User: The target is a cold shock domain-containing protein from Salibacter.

Target sequence: MIGKCKKIDRESGIGYIENENGFIYGFDLDDPSNKSIKTNDTVEFDPVQIAYTNDKMATEIKVIDVES

Starting nanobody, numbered sequentially along the chain: EVQLVESGGGVVQPGGSLRLSCAASGSSFTINFAAWYRQAPGKQRELVALIFKGGGTKSADSVKGRFTISRVNAKDTVYLQMNSLRPEDTALYYCYMYVRIGSTRTDYWGQGTLVTVSS

Predicted structure:
Amino acid sequence: MIGKCKKIDRESGIGYIENENGFIYGFDLDDPSNKSIKTNDTVEFDPVQIAYTNDKMATEIKVIDVES
Amino acid sequence: EVQLVESGGGVVQPGGSLRLSCAASGSSFTINFAAWYRQAPGKQRELVALIFKGGGTKSADSVKGRFTISRVNAKDTVYLQMNSLRPEDTALYYCYMYVRIGSTRTDYWGQGTLVTVSS
């Protein structure tokens, strides 16, 4: 799935990705593989619905090389 | 390929504390995130707390300040420290893990451990 990093919250340790449909996916800022992700980066990721919630998560996040 | 075993449930008075443990076993897997869920009789299963691979956590509003999810380094064991327990916390508590095994991503549930808080 393709999305854009919309927010980095260093106090909570959580980043937020928005896909083209406006859905928000959370990701862990403390994961070493996510250290390079910045606001406005375009990313490819595996979406996960958190069971029994309305919350979504992004896993296996890769920054893709597109002009922001 | 991965099995989750919960322990630590029991009967406790209101205001008491319990610590739940969830041990994962299997060959060659990586935990992307882990969580505790609970299900009270006649209710739908709900998320209690979640911990990411890197240590970030998220908790339900009803348990914030009372329950703490944790794990030690890259261990295959996740804990839920439950303090200031209330009768409404009575439920079957489930361990959940979202894992990567090679190129496959899947989830696993434990069998549940019962927590009863006497009113």
């Amino acid at each position: 799935m393709i999305g854009k990093c919309k927010k980095i919250d260093r106090e909570s340790g959580i980043g937020y990705i928005e896909n083209e449909n406006g859905f928000i996916y959370g990701f862990d800022l403390d994961d070493p593989s996510n250290k390079s992700i910045k606001t406005n980066d375009t990313v490819e990721f595996d979406p996960v619905q958190i069971a029994y919630t309305n919350d979504k998560m992004a896993t296996e996040i890769k920054v893709i090389d597109v002009e922001s | 390929e991965v099995q989750l075993v919960e322990s630590g449930g029991g009967v406790v008075q209101p205001g008491g504390s319990l610590r739940l443990s969830c041990a994962a076993s299997g060959s060659s897997f990586t935990i992307n995130f882990a969580a505790w869920y609970r299900q009270a009789p006649g209710k739908q299963r709900e998320l209690v707390a979640l911990i990411f691979k890197g240590g970030g956590t998220k908790s339900a509003d009803s348990v914030k300040g009372r329950f703490t999810i944790s794990r030690v380094n890259a261990k295959d064991t996740v804990y839920l420290q439950m303090n200031s327990l209330r009768p409404e916390d009575t439920a079957l508590y489930y361990c959940y893990m979202y894992v990567r095994i090679g190129s496959t991503r899947t989830d696993y549930w434990g069998q549940g451990t019962l927590v009863t808080v006497s009113s």

All structures and outcomes here are computed, and none is measured. What does K58->L in the binder's CDR2 do?

Expert: It is predicted to strengthen binding. The starting nanobody has no reliable placement on the target, whereas this design docks with L58 against target I14. Leucine probably suits that hydrophobic side chain better than a charged lysine does. This becomes the best design so far.

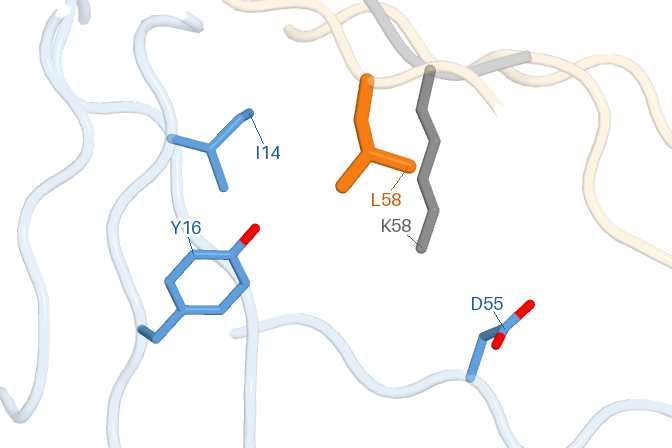
K58->L near target I14, Y16 and D55, with the old side chain gray, the new one orange and target residues blue. The close-ups each come from a single predicted structure, whose polar contacts are dashed; the description keeps to bonds found in a majority of the models.

User: What if we add K53->Y in CDR2 and R100->Y in CDR3?

Expert: Binding is predicted to weaken greatly, and the placement becomes uncertain. Binder K53 lies at the edge of target D28 and D31, and binder R100 grazes target E60. Removing positive charge near these acids may be the cost, though the substitutions cannot be judged separately.

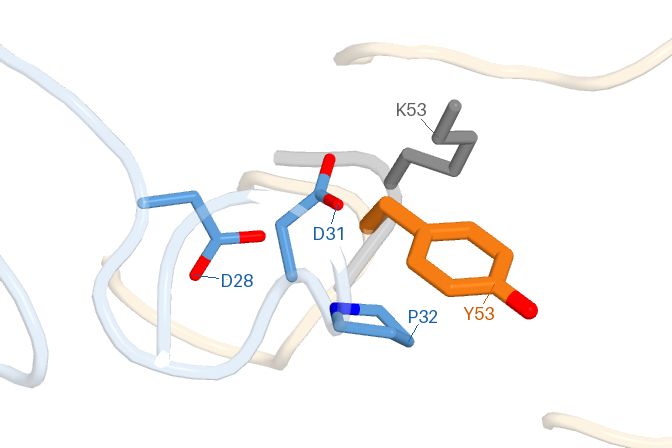
K53->Y with target D28, D31 and P32.

User: How about Y96->F with R105->L, both in CDR3?

Expert: That pair is expected to hurt. Binder Y96 rests on target I50, and R105 forms a salt bridge with target E60. The design gives up a hydroxyl and a charge, and no dependable pose remains to show which matters.

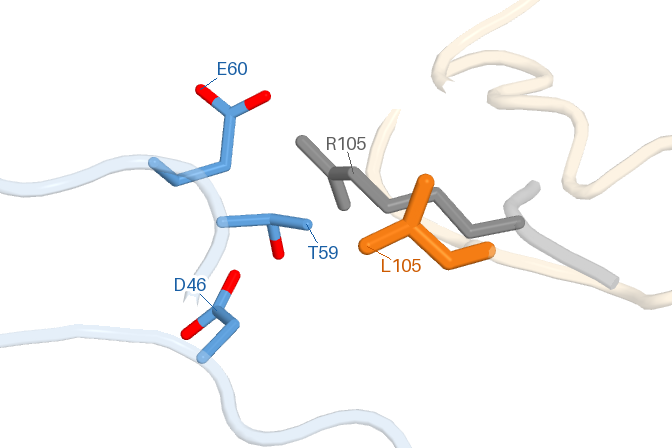
R105->L with target D46, T59 and E60.

User: And G55->N in CDR2 with R105->K?

Expert: Predicted binding weakens. G55 skims target D28 and D30, while N55 makes no lasting contact. K105 stays positive but pairs with target D46 instead of E60. The interface also shifts: binder F33 and Y37 leave target I50, and Y37 trades target T53 for A51 and Y52, hydrogen bonding to the A51 backbone.

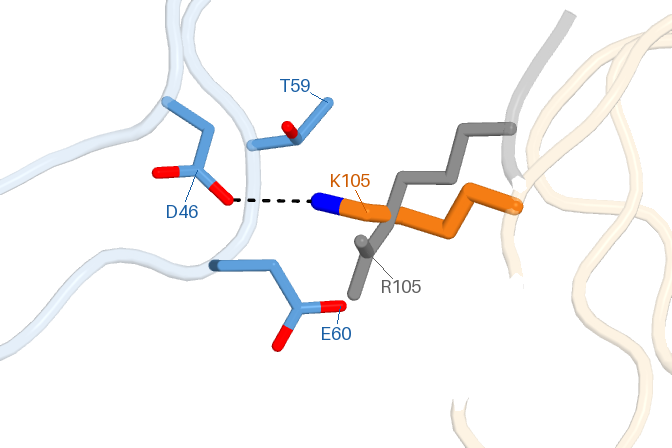
R105->K with target D46, T59 and E60.

User: What does R105->H do alone?

Expert: It is expected to hurt. Histidine, shorter and mostly neutral, only brushes target E60, and the lost salt bridge may explain the result. Binder F33 and Y37 shift as in the previous design.

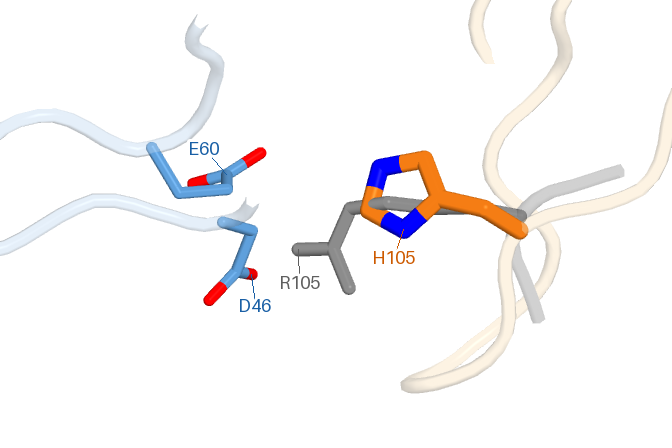
R105->H with target D46 and E60.

User: What about N32->L in CDR1?

Expert: This substitution is predicted to weaken binding. N32 lightly touches target T59, but L32 finds no stable partner here, so its hydrophobic surface seems to go unused. The same F33 and Y37 shift appears.

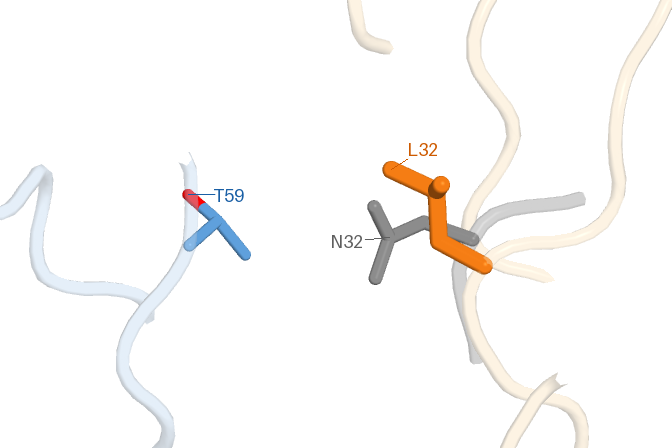
N32->L with target T59.

User: Suppose we combine G55->R and R105->I.

Expert: The combination is expected to hurt, and the binder has no trustworthy pose. Isoleucine cannot form the salt bridge to target E60, and arginine may crowd the turn beside target D28 and D30 despite its complementary charge. Either could be responsible.

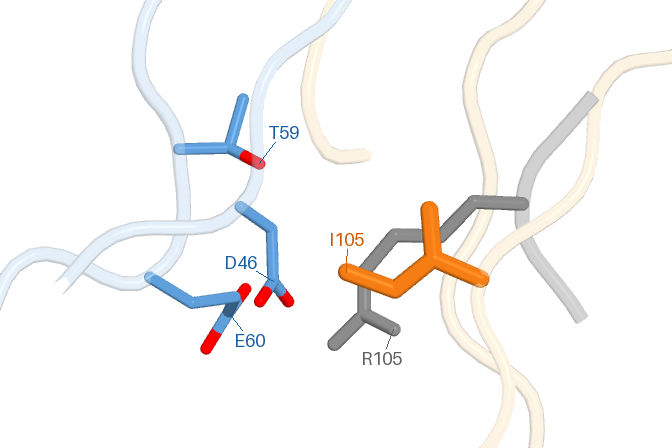
R105->I with target D46, T59 and E60.

User: How does G56->T in CDR2 fare with R105->H?

Expert: Together they are predicted to strengthen binding. G56 only skirts target S12, G13, I14, D28 and D30, whereas T56 sits against G13 and hydrogen bonds to both aspartates. H105 leans on target E60 without a salt bridge, and the F33 and Y37 shift recurs. Since R105->H alone is unfavorable, threonine probably supplies the gain, its hydroxyl suiting these acids. Both substitutions join L58 in the best design so far.

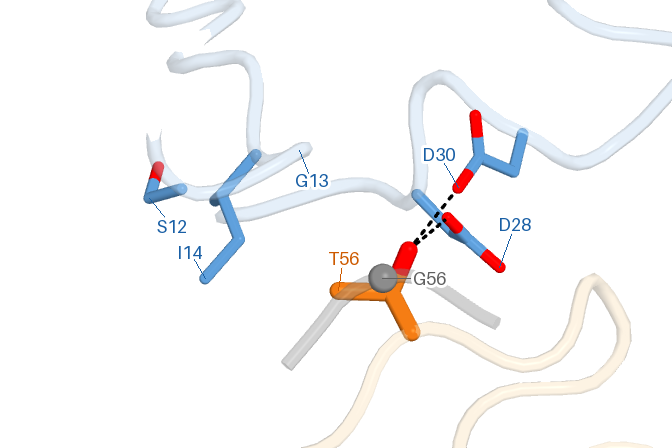
G56->T with target S12, G13, I14, D28 and D30.

User: What happens with F52->S in CDR2?

Expert: A large loss of binding is predicted. The F52 ring lies against target D28 and M57, and with serine the binder cannot be placed reliably. A small polar side chain presumably leaves that surface uncovered.

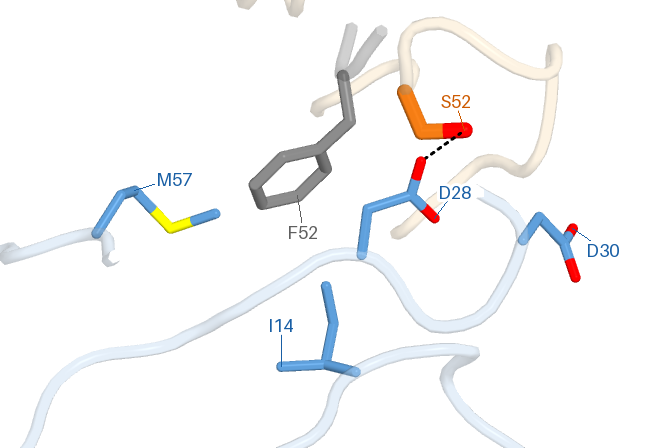
F52->S with target I14, D28, D30 and M57.

User: What about N32->L together with H105->R?

Expert: Predicted binding is essentially unchanged. Binder position 32 swaps a faint contact with target T59 for one with E60, and R105 leaves E60 for a salt bridge with target D46. Binder K53 also pairs with target D31, and T56 reaches target I14. These added contacts bring no net benefit, so neither substitution is kept.

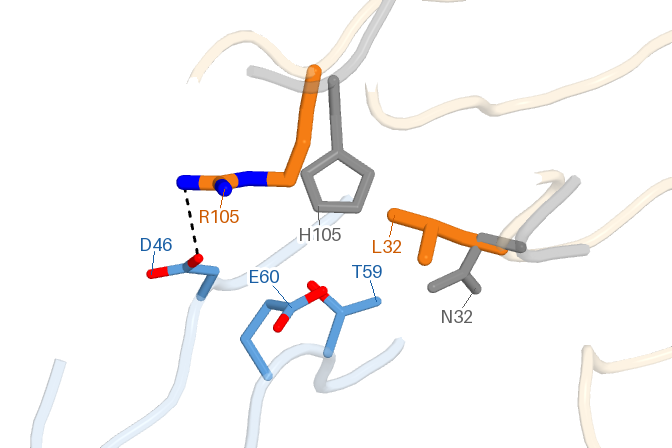
H105->R and N32->L with target D46, T59 and E60.

User: And S28->T in CDR1 with L58->I?

Expert: They are expected to make little difference. Binder position 28 has no persistent target contact either way, and I58 covers target I14 as leucine does, suggesting that either branched hydrophobe serves. L58 stays.

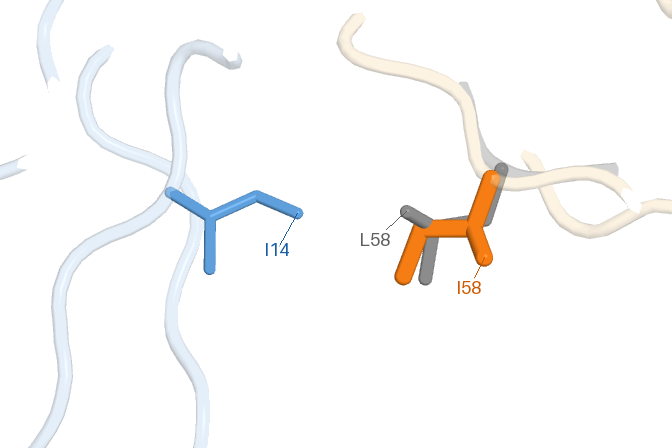
L58->I with target I14.

User: How does F33->M in CDR1 do?

Expert: It is predicted to weaken binding. F33 spans target V48 and M57, while methionine holds only M57, although binder K53 gains its salt bridge to target D31. Giving up V48 without a replacement contact at this position may be the problem.

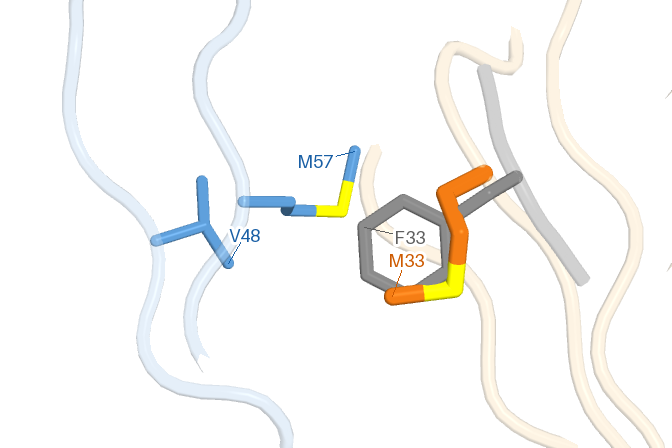
F33->M with target V48 and M57.

User: What about larger rings, F33->W and F52->W?

Expert: These are expected to hurt. W33 keeps target M57 but loses V48. W52 adds target I14 to its contacts with D28 and M57, yet the binder's G55 backbone loses a hydrogen bond to D28. The extra bulk may displace CDR2, though neither tryptophan is tested alone.

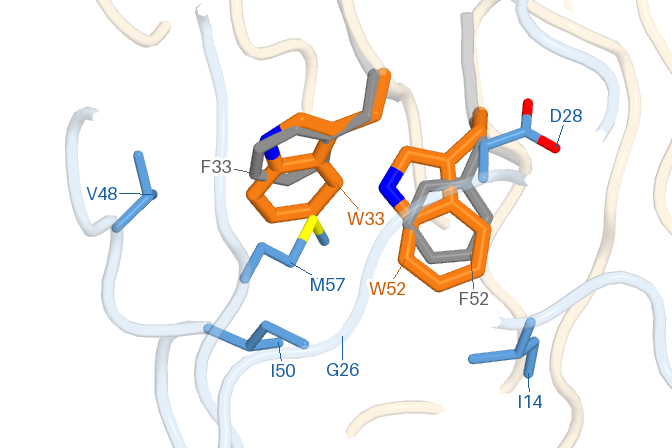
F52->W and F33->W with target I14, D28, V48 and M57.

User: And F33->L with Y98->Q in CDR3?

Expert: The prediction is much weaker binding. L33 retains only target M57, Q98 still meets target V48 but without an aromatic ring, and binder H105 leaves target E60. Binder K53, T56 and Y96 gain contacts with target D31, I14 and A51, respectively. Thinner hydrophobic cover over V48 may outweigh those gains.

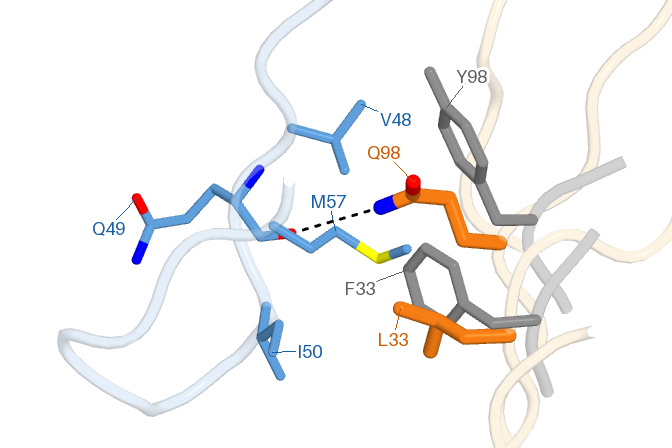
Y98->Q and F33->L with target V48, Q49, I50 and M57.

User: What does N32->L do alongside F33->I?

Expert: This pairing is expected to help. I33 gives up target V48 but rests on M57 and T59, while L32 fits against T59 and E60, replacing asparagine's glancing contact. Binder F52 gains target F27, T56 gains I14, and K53 forms the salt bridge with D31. Isoleucine may let its neighbor settle onto this surface, but it is never tried alone, so the credit belongs to the pair. Both carry forward into the best design so far.

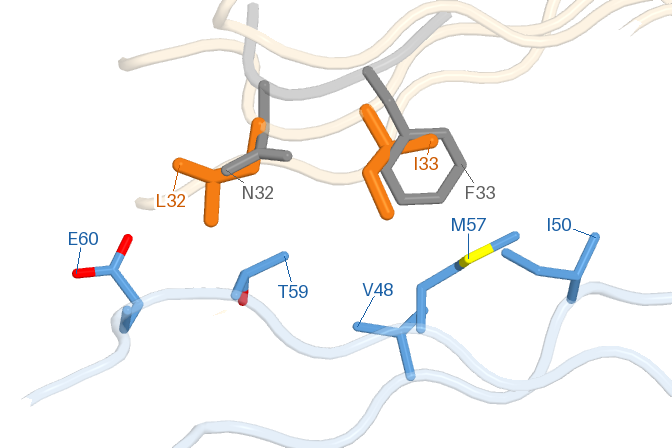
F33->I and N32->L with target V48, M57, T59 and E60.

User: What about G102->S in CDR3?

Expert: No appreciable change in binding is predicted. Neither residue engages the target consistently, and G102 is retained.

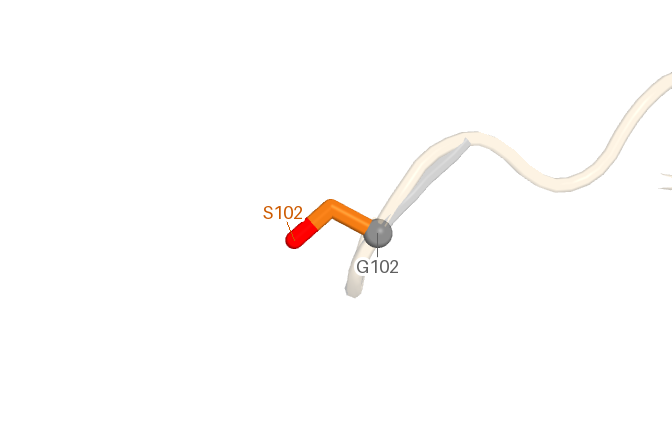
G102->S, with no target residue near enough to draw.

User: How do I33->V and F52->P fare?

Expert: They are expected to hurt badly, leaving no credible pose. I33 contacts target M57 and T59, and F52 covers target I14, F27, D28 and M57. Valine shortens one side chain, while proline removes the aromatic ring and constrains the backbone. The earlier serine result makes F52->P the likelier cause, without proving it.

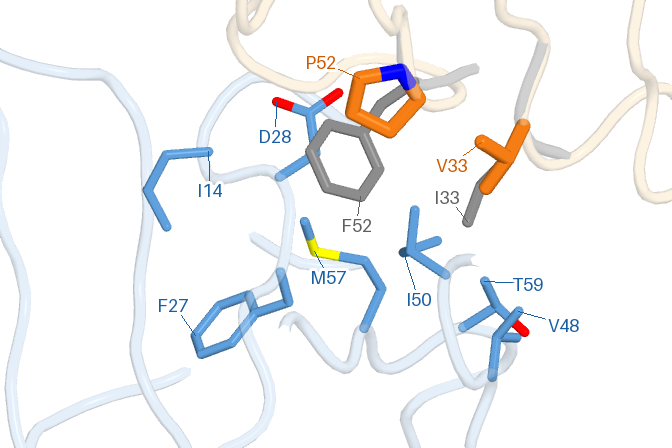
F52->P and I33->V laid onto the earlier design's pose, with target I14, F27, D28, M57 and T59.

User: And F29->A in CDR1?

Expert: Binding is predicted to stay about level. Neither side chain makes sustained contact with the target, which probably explains the tolerance. F29 remains.

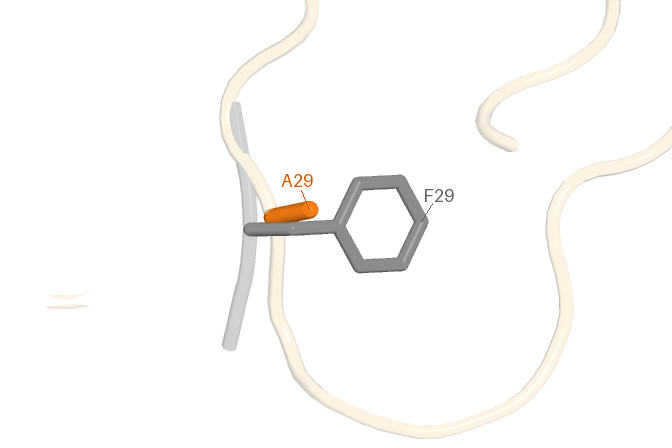
F29->A, with no target residue close enough to show.

User: Which design is best overall, and what does this target want?

Expert: The best carries N32->L, F33->I, G56->T, K58->L and R105->H. It has a confidently modelled interface and is predicted to bind far more strongly than the start.

Final sequence: EVQLVESGGGVVQPGGSLRLSCAASGSSFTILIAAWYRQAPGKQRELVALIFKGGTTLSADSVKGRFTISRVNAKDTVYLQMNSLRPEDTALYYCYMYVRIGSTHTDYWGQGTLVTVSS

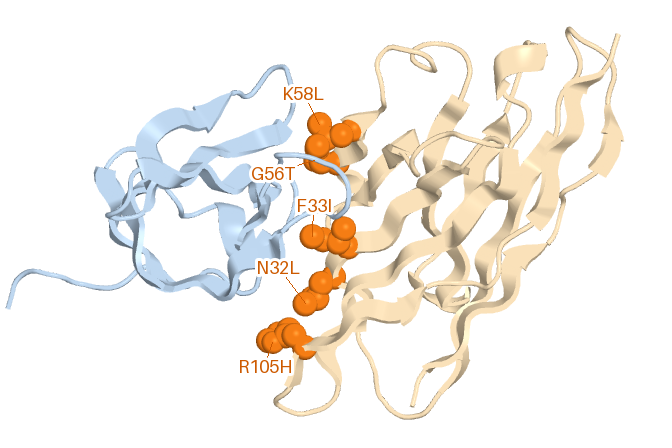
The final complex, with the target pale blue, the binder pale orange and side chains that differ from the start as orange spheres.

The predictions favor hydrophobic cover on the target's strands: binder F52 over I14, F27 and M57, leucine or isoleucine at 58 on I14, and L32 with I33 along M57, T59 and E60.

For target D28, D30 and D31, they favor polar partners: the binder's T56 hydroxyl, G54 and G55 backbones, and positive K53. Binder Y98 covers target V48 and hydrogen bonds to D46, R100 forms a salt bridge with E60, and H105 touches both of those acids. Framework Y37, R45, L47 and W109, with CDR2 L50, hold the target loop from I50 to T53.

The predictions argue against serine at binder position 52 and methionine at 33. With less certainty, because the substitutions come in pairs, they also disfavor proline at 52, tryptophans at 33 and 52, enlarging G55, replacing Y98, aliphatic residues at 105, and removing the K53 and R100 charges.